# Changing a nanobody against prophage P2a protein 33

The target is prophage P2a protein 33 from Bacilli, or possibly one domain of it.

Target sequence: MRAQKKPVVIEYEVFQDTVTCFNALQDKLRLDPLRVSYHDPDHPILKIETLEGTMTANIGDYIIKGVRGELYPCKPDIFKQTYDLLD

Starting nanobody, the first template: EVQLVESGGGLVQAGGSLRLSCAASGFIFSDGNSGWYRQAPGKQRVVVASIHSNGKKYYPDSVKGRFTISRDNAKNTVYLQMNSLKPEDTAVYYCAKASKDETQEFHWGQGTQVTVSS

Predicted structure:
Amino acid sequence: MRAQKKPVVIEYEVFQDTVTCFNALQDKLRLDPLRVSYHDPDHPILKIETLEGTMTANIGDYIIKGVRGELYPCKPDIFKQTYDLLD
Amino acid sequence: EVQLVESGGGLVQAGGSLRLSCAASGFIFSDGNSGWYRQAPGKQRVVVASIHSNGKKYYPDSVKGRFTISRDNAKNTVYLQMNSLKPEDTAVYYCAKASKDETQEFHWGQGTQVTVSS
């Protein structure tokens, strides 16, 4: 049996280690800047709580806010394969 | 048991300054990320300053250049210096510590009221 997903529009931000990005993450996605780990100062990661557990994003990863407000990270190549930009 | 106690809030005129303090027991601030949050009536709690375990600091544009977070490891205390205060800064201010593994809950203080009059 086969099925196709219904199309949905999502919001996203690209994770960067900048004040501009952290403002956008907080203001648009309600993501907490305290979730950024500098355990390796050269490779900051963003930890995202999901129903399936804590996921991580690296610099350049896409942070997606689903239609129900759920947050999850997505690799750039996967994002480009699965989403069309509307803006 | 982890406890956070804020102090330093109060009433101040616009253009004035306040310094908030957050003393911790049951953990060490320097082993993870800490921050100051504020919540105005009817609004969600938002971060206004953070200091990370490596010492890196973040401020949203609304407070950048006016607020400074700092940490005194000897006193196990985190501070928020607030300068050039505006009426829009009126809120309850909370100290927070993210858990060491950053997948756990945040620990919150009780909050301290800051009121900025024009």

All structures and binding effects described here are computed predictions, not measurements.

1. The first variant changes Thr103 to Tyr in the binder's CDR3 loop, where threonine only grazes target Arg35 and Lys47. The variant is predicted to be about as good a binder as the template. The tyrosine finds no steady partner, which suggests that its extra surface adds little to the interface. The template keeps Thr103.

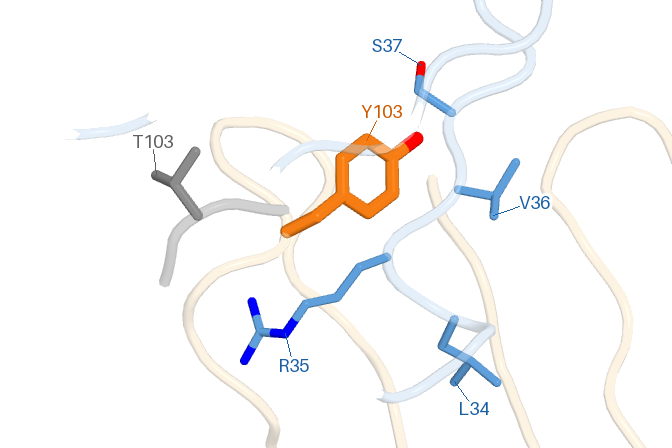
Thr103 to Tyr, with the old binder laid onto the new pose, the old side chain in gray, the new one in orange, and target Leu34, Arg35, Val36 and Ser37 in blue. The close-ups each come from a single predicted structure, whose polar contacts are dashed; the text goes by what most predictions agree on, which may be fewer bonds.

2. This variant combines Asp101 to Glu with Thr103 to Tyr. In the template, Asp101 has no steady target contact and Thr103 only its two faint ones. The predicted effect on binding is essentially nil. Glu101 just reaches target His39 and Tyr103 rests against target Arg35, while binder Ser50 loses its packing against target Leu34. These small gains and losses may cancel, and neither change is kept.

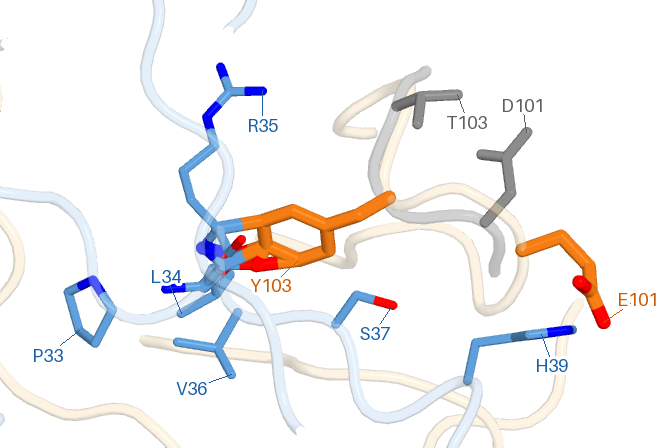
Asp101 to Glu and Thr103 to Tyr near target Leu34, Arg35 and His39, with the old binder laid onto the new pose.

3. In CDR2, Asn54 to His replaces a side chain that lies against target Tyr38. Versus the template, the variant is expected to bind about equally well. Histidine keeps the packing and adds a hydrogen bond to Tyr38, while binder Pro60 meets target Gln26 and binder Gln104 meets target Lys47. A new hydrogen bond often just replaces one to water, which may be why this one brings no clear gain. Asn54 stays.

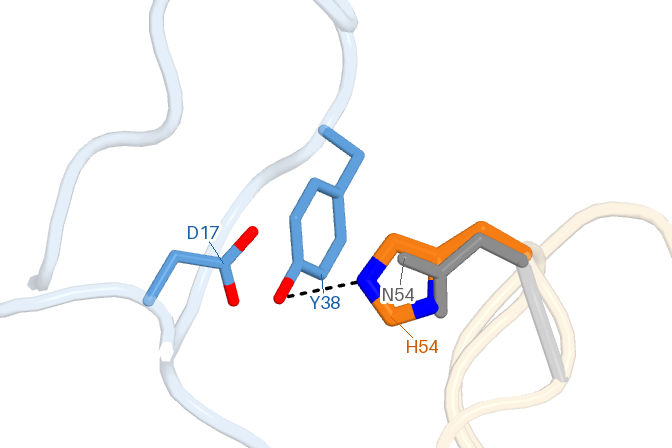
Asn54 to His beside target Asp17 and Tyr38, with the old binder superimposed on the new pose.

4. Tyr58 to Phe removes the hydroxyl from a CDR2 ring that sits against target Val19 and Phe22. When this change is introduced, modelled binding is left essentially unchanged. Phenylalanine holds both contacts and also touches target Asp17 and Thr18, and the backbone of binder Gln104 gains a hydrogen bond to target Arg35. The ring therefore seems to matter more than the hydroxyl in this template, which keeps Tyr58.

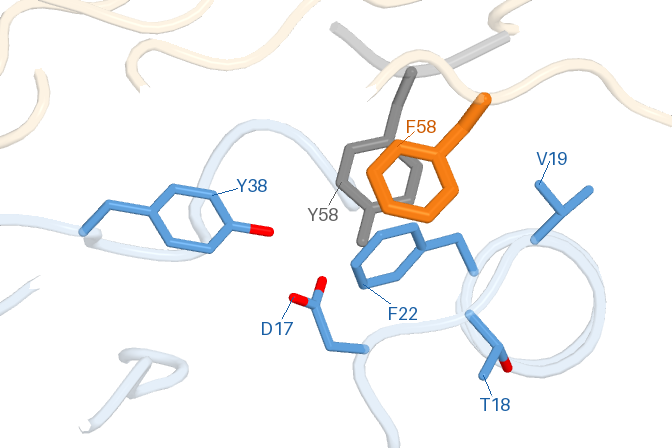
Tyr58 to Phe among target Asp17, Thr18, Val19, Phe22 and Tyr38.

5. Lys57 to Thr in CDR2 comes with Glu102 to Asn in CDR3. The lysine has no lasting target contact, while the glutamate hydrogen-bonds to target Ser37. The variant is computed to bind about as well as the template. Thr57 brushes target Val19, and Asn102 gives up Ser37 for a faint touch on target Lys47. Binder Thr103 now packs against target Arg35 and hydrogen-bonds to its backbone, and binder Pro60 meets target Gln26. The Ser37 bond appears to be either minor or compensated. Neither change is carried forward.

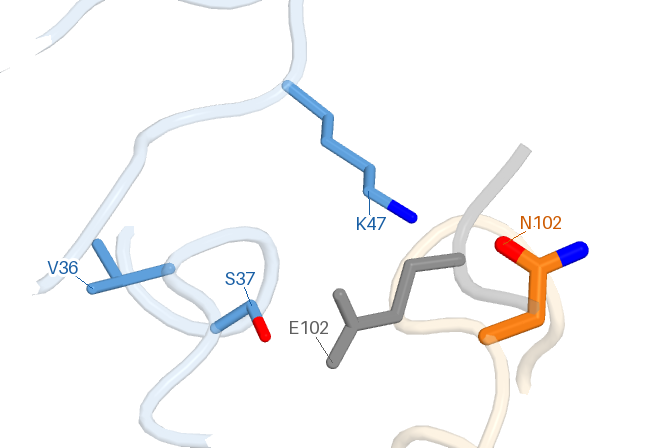
Glu102 to Asn near target Val36, Ser37 and Lys47.

6. Ser50 to Asn enlarges a small CDR2 residue that lies against target Leu34. Predicted binding goes down. The variant cannot be placed reliably on the target, so its contacts are unknown. Plausibly, the space beside the leucine is too tight or too nonpolar for an amide. Ser50 remains.

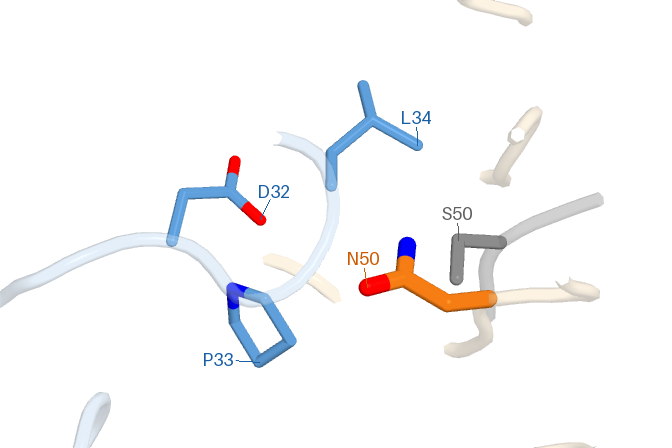
Ser50 to Asn beside target Asp32, Pro33 and Leu34.

7. Glu102 to Arg reverses the charge of the CDR3 residue that hydrogen-bonds to target Ser37. Versus the template, this variant is predicted to be a roughly equal binder. Arginine settles against nothing on the target. Losing the bond and reversing the charge at no evident cost suggests that this position contributes little. The template is unchanged.

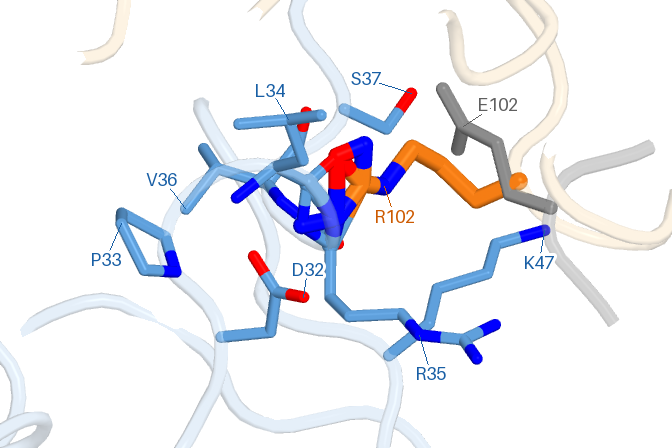
Glu102 to Arg with the target stretch from Asp32 to Ser37 and target Lys47.

8. Glu102 to His puts an imidazole ring in place of the same partner of target Ser37. With this change, computed binding stays about where it was. Histidine makes only glancing contact with target Lys47. Three quite different replacements now behave alike, so the Ser37 bond is probably dispensable. Glu102 stays in the template.

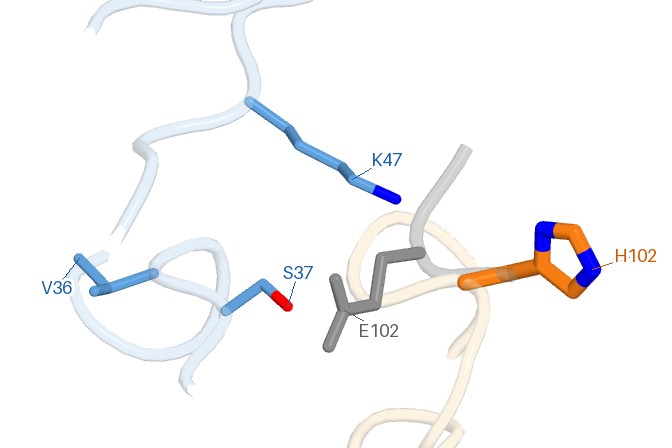
Glu102 to His near target Val36, Ser37 and Lys47.

9. This variant pairs Ser50 to Tyr with Thr103 to Gln. The serine adjoins target Leu34, and the threonine skims target Arg35 and Lys47. The variant is predicted to be a worse binder than the template, and no dependable binding geometry emerges. Neither change is tested alone, but crowding at position 50 would fit both this result and that of asparagine there. Both changes are dropped.

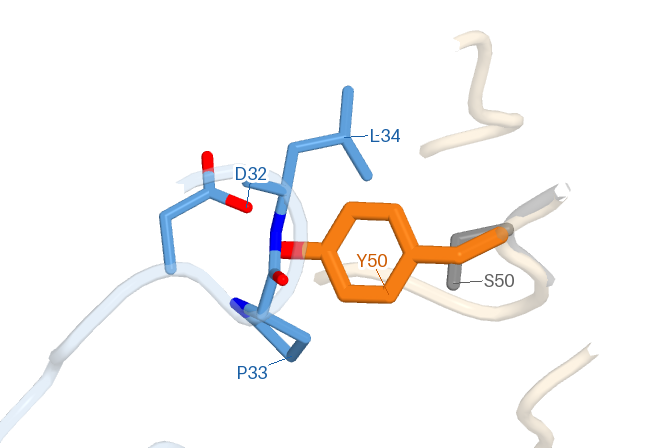
Ser50 to Tyr near target Asp32, Pro33 and Leu34, with the variant laid onto the template's pose.

10. Ser34 to Gly removes a CDR1 side chain at a position in slight contact with target Leu34. Expected binding moves neither up nor down appreciably. Glycine keeps the same marginal contact, and binder Pro60 comes against target Gln26. The serine side chain apparently does little for the interface, but removing it offers no advantage, so it stays.

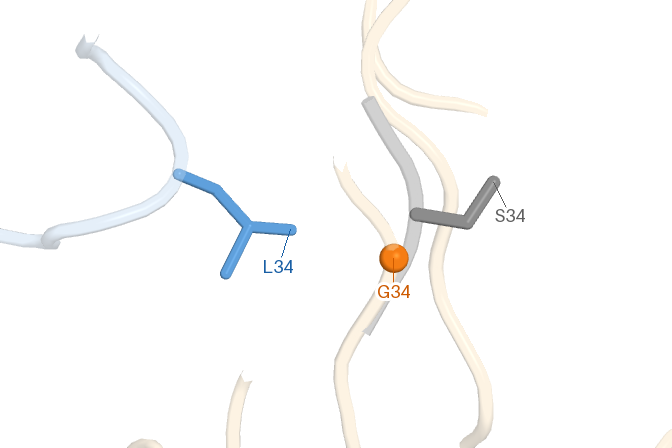
Binder Ser34 to Gly beside target Leu34.

11. Ser53 to Glu in CDR2 is combined with Ala98 to Ile in CDR3. The serine has no steady partner, and the alanine hardly reaches target Leu34. Versus the template, the variant is predicted to be the stronger binder. Glu53 lies against target Tyr38 and hydrogen-bonds to the backbone of target His39, while Ile98 packs against target Leu34 and Arg35. Elsewhere, binder Tyr58 gains a hydrogen bond to target Asn23, binder Gln104 meets target Lys47, and binder His52 loses its packing with target Val36. Both longer side chains seem to span gaps, though their contributions cannot be separated. This variant becomes the template.

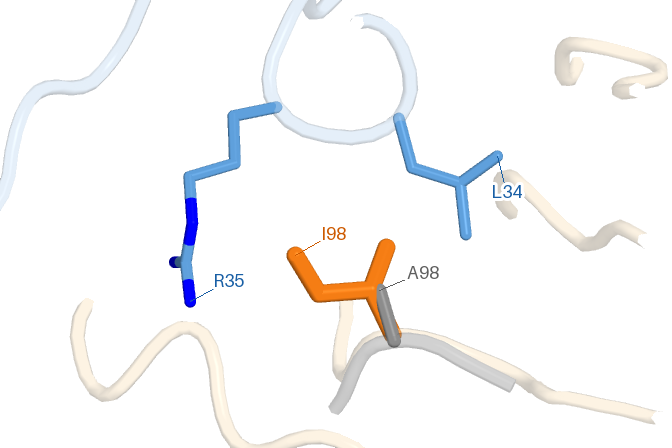
Ala98 to Ile with target Leu34 and Arg35.

12. Asn33 to Tyr replaces a CDR1 amide that hydrogen-bonds to the backbone of target Leu34 and Val36. When this change enters the template, predicted binding is greatly weakened, and the model yields no trustworthy complex. Asparagine can donate and accept hydrogen bonds at short reach, which suits an exposed stretch of backbone. A long aromatic side chain probably can neither reproduce that pairing nor fit the space. Asn33 is retained.

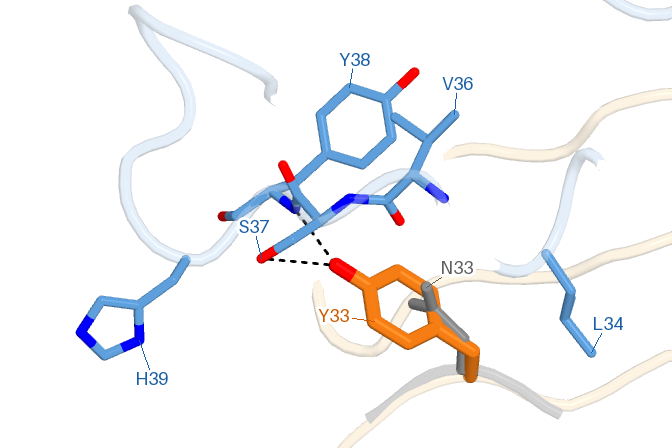
Asn33 to Tyr near target Leu34, Val36, Ser37, Tyr38 and His39.

13. Glu53 to Tyr alters the CDR2 residue that now touches target Tyr38 and bonds to the backbone of target His39. The variant is modelled as about as good a binder as the template. Tyrosine keeps the packing but not the hydrogen bond. Binder His52 gains contacts with target Phe22, Val36 and Tyr38, while binder Val47, Asn54 and Tyr58 lose contacts with target Pro33, Tyr38 and Asn23, respectively. The exchange seems roughly even, and Glu53 stays.

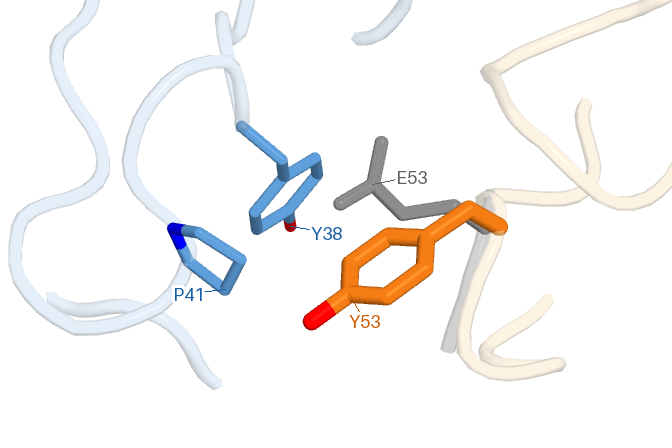
Glu53 to Tyr beside target Tyr38 and Pro41, with the old binder laid onto the new pose.

14. Gly35 to Arg puts a long, charged side chain at a CDR1 position that only brushes target Leu34. Predicted binding falls sharply, and the variant's placement on the target is uncertain. A likely reading is that glycine leaves room for the leucine, whereas arginine intrudes with bulk and charge. A residue with little contact may thus matter for the space it leaves. The template keeps Gly35.

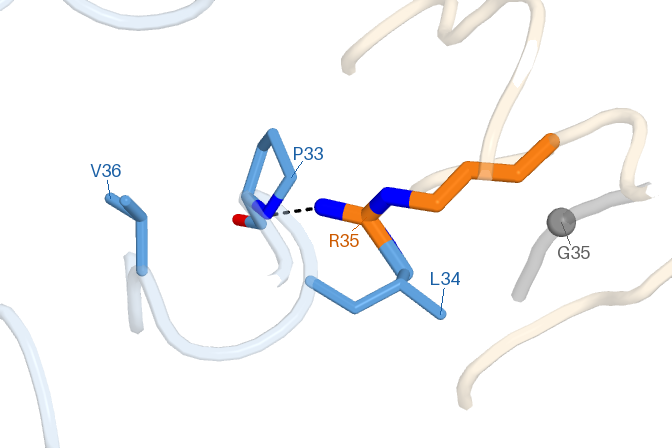
Binder Gly35 to Arg near target Pro33, Leu34 and Val36.

15. Glu53 to His again replaces the glutamate that engages target Tyr38 and the His39 backbone. Versus the template, the variant is expected to be the weaker binder. No reliable structure is available to explain why. Losing the backbone bond or the negative charge is not a sufficient reason, since tyrosine loses both and is tolerated. Glu53 remains.

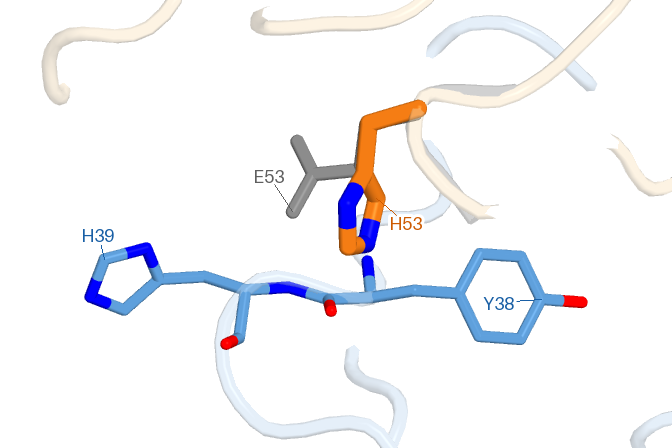
Glu53 to His near target Tyr38 and His39, with the variant laid onto the template's pose.

16. Gly32 to Asp adds an acidic side chain at a CDR1 position with no steady target contact. When it is introduced, computed binding improves. The aspartate has no steady contact either. Elsewhere, the backbone of binder Arg45 hydrogen-bonds to target Arg30, binder Glu53 bonds to target Ser37, and binder His52 regains its packing with target Val36. Binder Tyr37, Asn54 and Asp61 lose interactions with target Leu34, Tyr38 and Asn23, respectively. These shifts do not clearly explain the gain, though replacing a flexible glycine may steady the loop. This variant becomes the template.

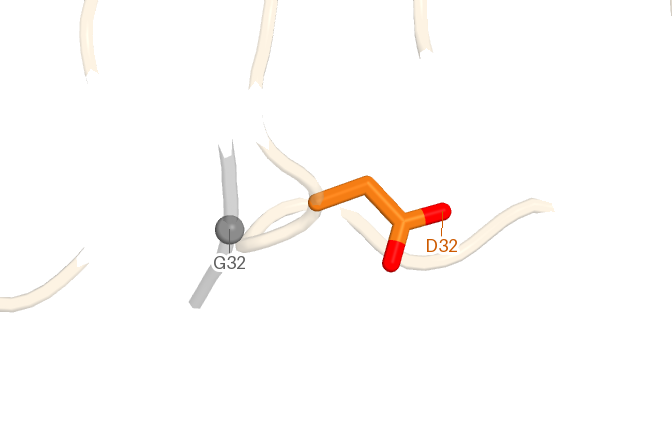
Binder Gly32 to Asp, with no target residue close enough to be drawn.

17. Tyr58 to Arg replaces the CDR2 ring that now covers target Val19, Phe22 and Pro33 and hydrogen-bonds to target Asn23. The variant is predicted to bind less well than the template. Arginine still touches Phe22, forms a salt bridge with target Asp17 and hydrogen-bonds to target Tyr38, and binder Asn33 gains packing with target Leu34. However, binder Lys56 loses its own bridge to Asp17, and the backbones of binder Arg45 and Val47 lose their bonds to target Arg30 and Gln26. The new salt bridge probably just displaces an existing one while nonpolar contact is sacrificed. Tyr58 stays.

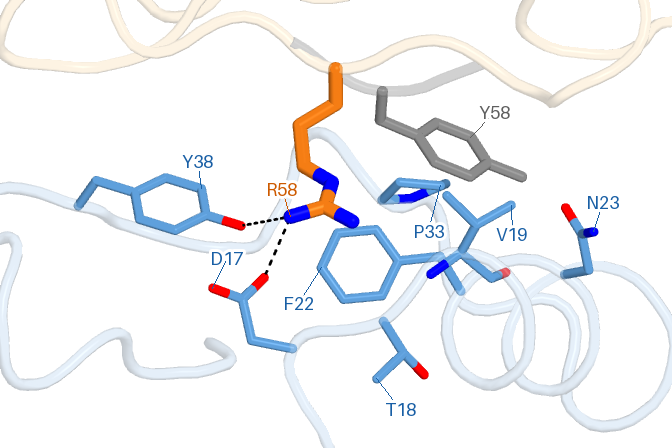
Tyr58 to Arg among target Asp17, Val19, Phe22, Asn23, Pro33 and Tyr38.

18. His52 to Phe changes a CDR2 ring that touches target Leu34, Val36 and Tyr38 and hydrogen-bonds to the Val36 backbone. Modelled binding goes up. Phenylalanine gives up Val36 and nestles among target Phe22, Pro33, Leu34 and Tyr38. Binder Asn33 packs against Leu34, binder Glu53 bonds to the target His39 backbone, and binder Asn54 trades a bond to the Tyr38 backbone for packing. Binder Arg45 loses its bond to target Arg30. A nonpolar ring probably suits this largely hydrophobic cluster well enough to outweigh the lost hydrogen bonds. Phe52 joins the template.

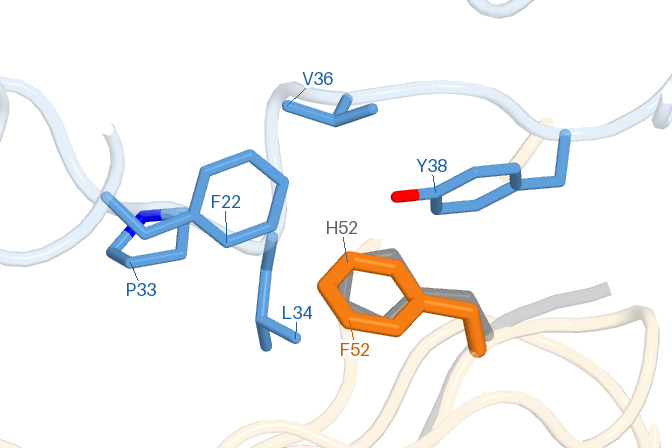
His52 to Phe among target Phe22, Pro33, Leu34, Val36 and Tyr38.

19. Phe52 to Glu is combined with Asn54 to Ile. The phenylalanine contacts target Phe22, Pro33, Leu34 and Tyr38, and the asparagine also leans on Tyr38. Versus the template, the variant is predicted to be a much weaker binder, with no convincing bound arrangement. Burying a carboxylate in a hydrophobic cluster would be costly and is a plausible cause, but the isoleucine may also contribute. Neither change is kept.

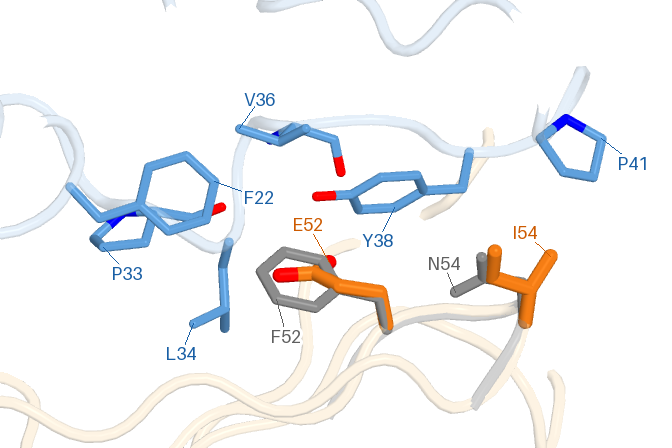
Phe52 to Glu and Asn54 to Ile near target Phe22, Pro33, Leu34 and Tyr38.

The best design is variant 18, which carries Gly32 to Asp, His52 to Phe, Ser53 to Glu and Ala98 to Ile. It is predicted to bind far better than the starting nanobody, and its interface is modelled with confidence.

Final sequence: EVQLVESGGGLVQAGGSLRLSCAASGFIFSDDNSGWYRQAPGKQRVVVASIFENGKKYYPDSVKGRFTISRDNAKNTVYLQMNSLKPEDTAVYYCAKISKDETQEFHWGQGTQVTVSS

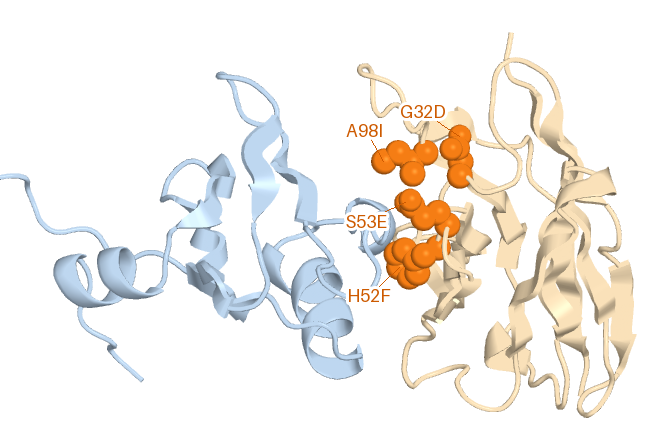
The final complex, with the target in pale blue, the binder in pale orange and the side chains that differ from the start as orange spheres.

Against this target, the predictions favor nonpolar cover for the patch formed by its Val19, Phe22, Pro33, Leu34 and Tyr38. The binder supplies this with phenylalanine at 52 and an aromatic ring at 58. Nearby, binder Phe106 lies against target Asp32, Leu34 and Arg35, although no variant tests it. Binder Ile98 and Glu53 are favored as a pair, the first reaching target Arg35 and the second target Tyr38 and His39. Tyrosine is also tolerated at 53, and aspartate is preferred to glycine at binder position 32, apparently for indirect reasons.

Among the polar contacts, the predictions favor keeping the compact amide of binder Asn33 against the backbone of target Leu34 and Val36. The final model also retains a salt bridge from binder Lys56 to target Asp17 and a hydrogen bond from framework Tyr37 to target Asp32, neither tested directly.

The predictions disfavor larger side chains at binder positions 33, 35 and 50, all close to target Leu34, as well as histidine at 53, arginine at 58, and glutamate at 52 together with isoleucine at 54. The changes tried at binder positions 34, 57 and 101 to 103 make little difference. Overall, they favor a binder that fits the hydrophobic patch closely, keeps its hydrogen bonds to the target backbone and leaves room for target Leu34.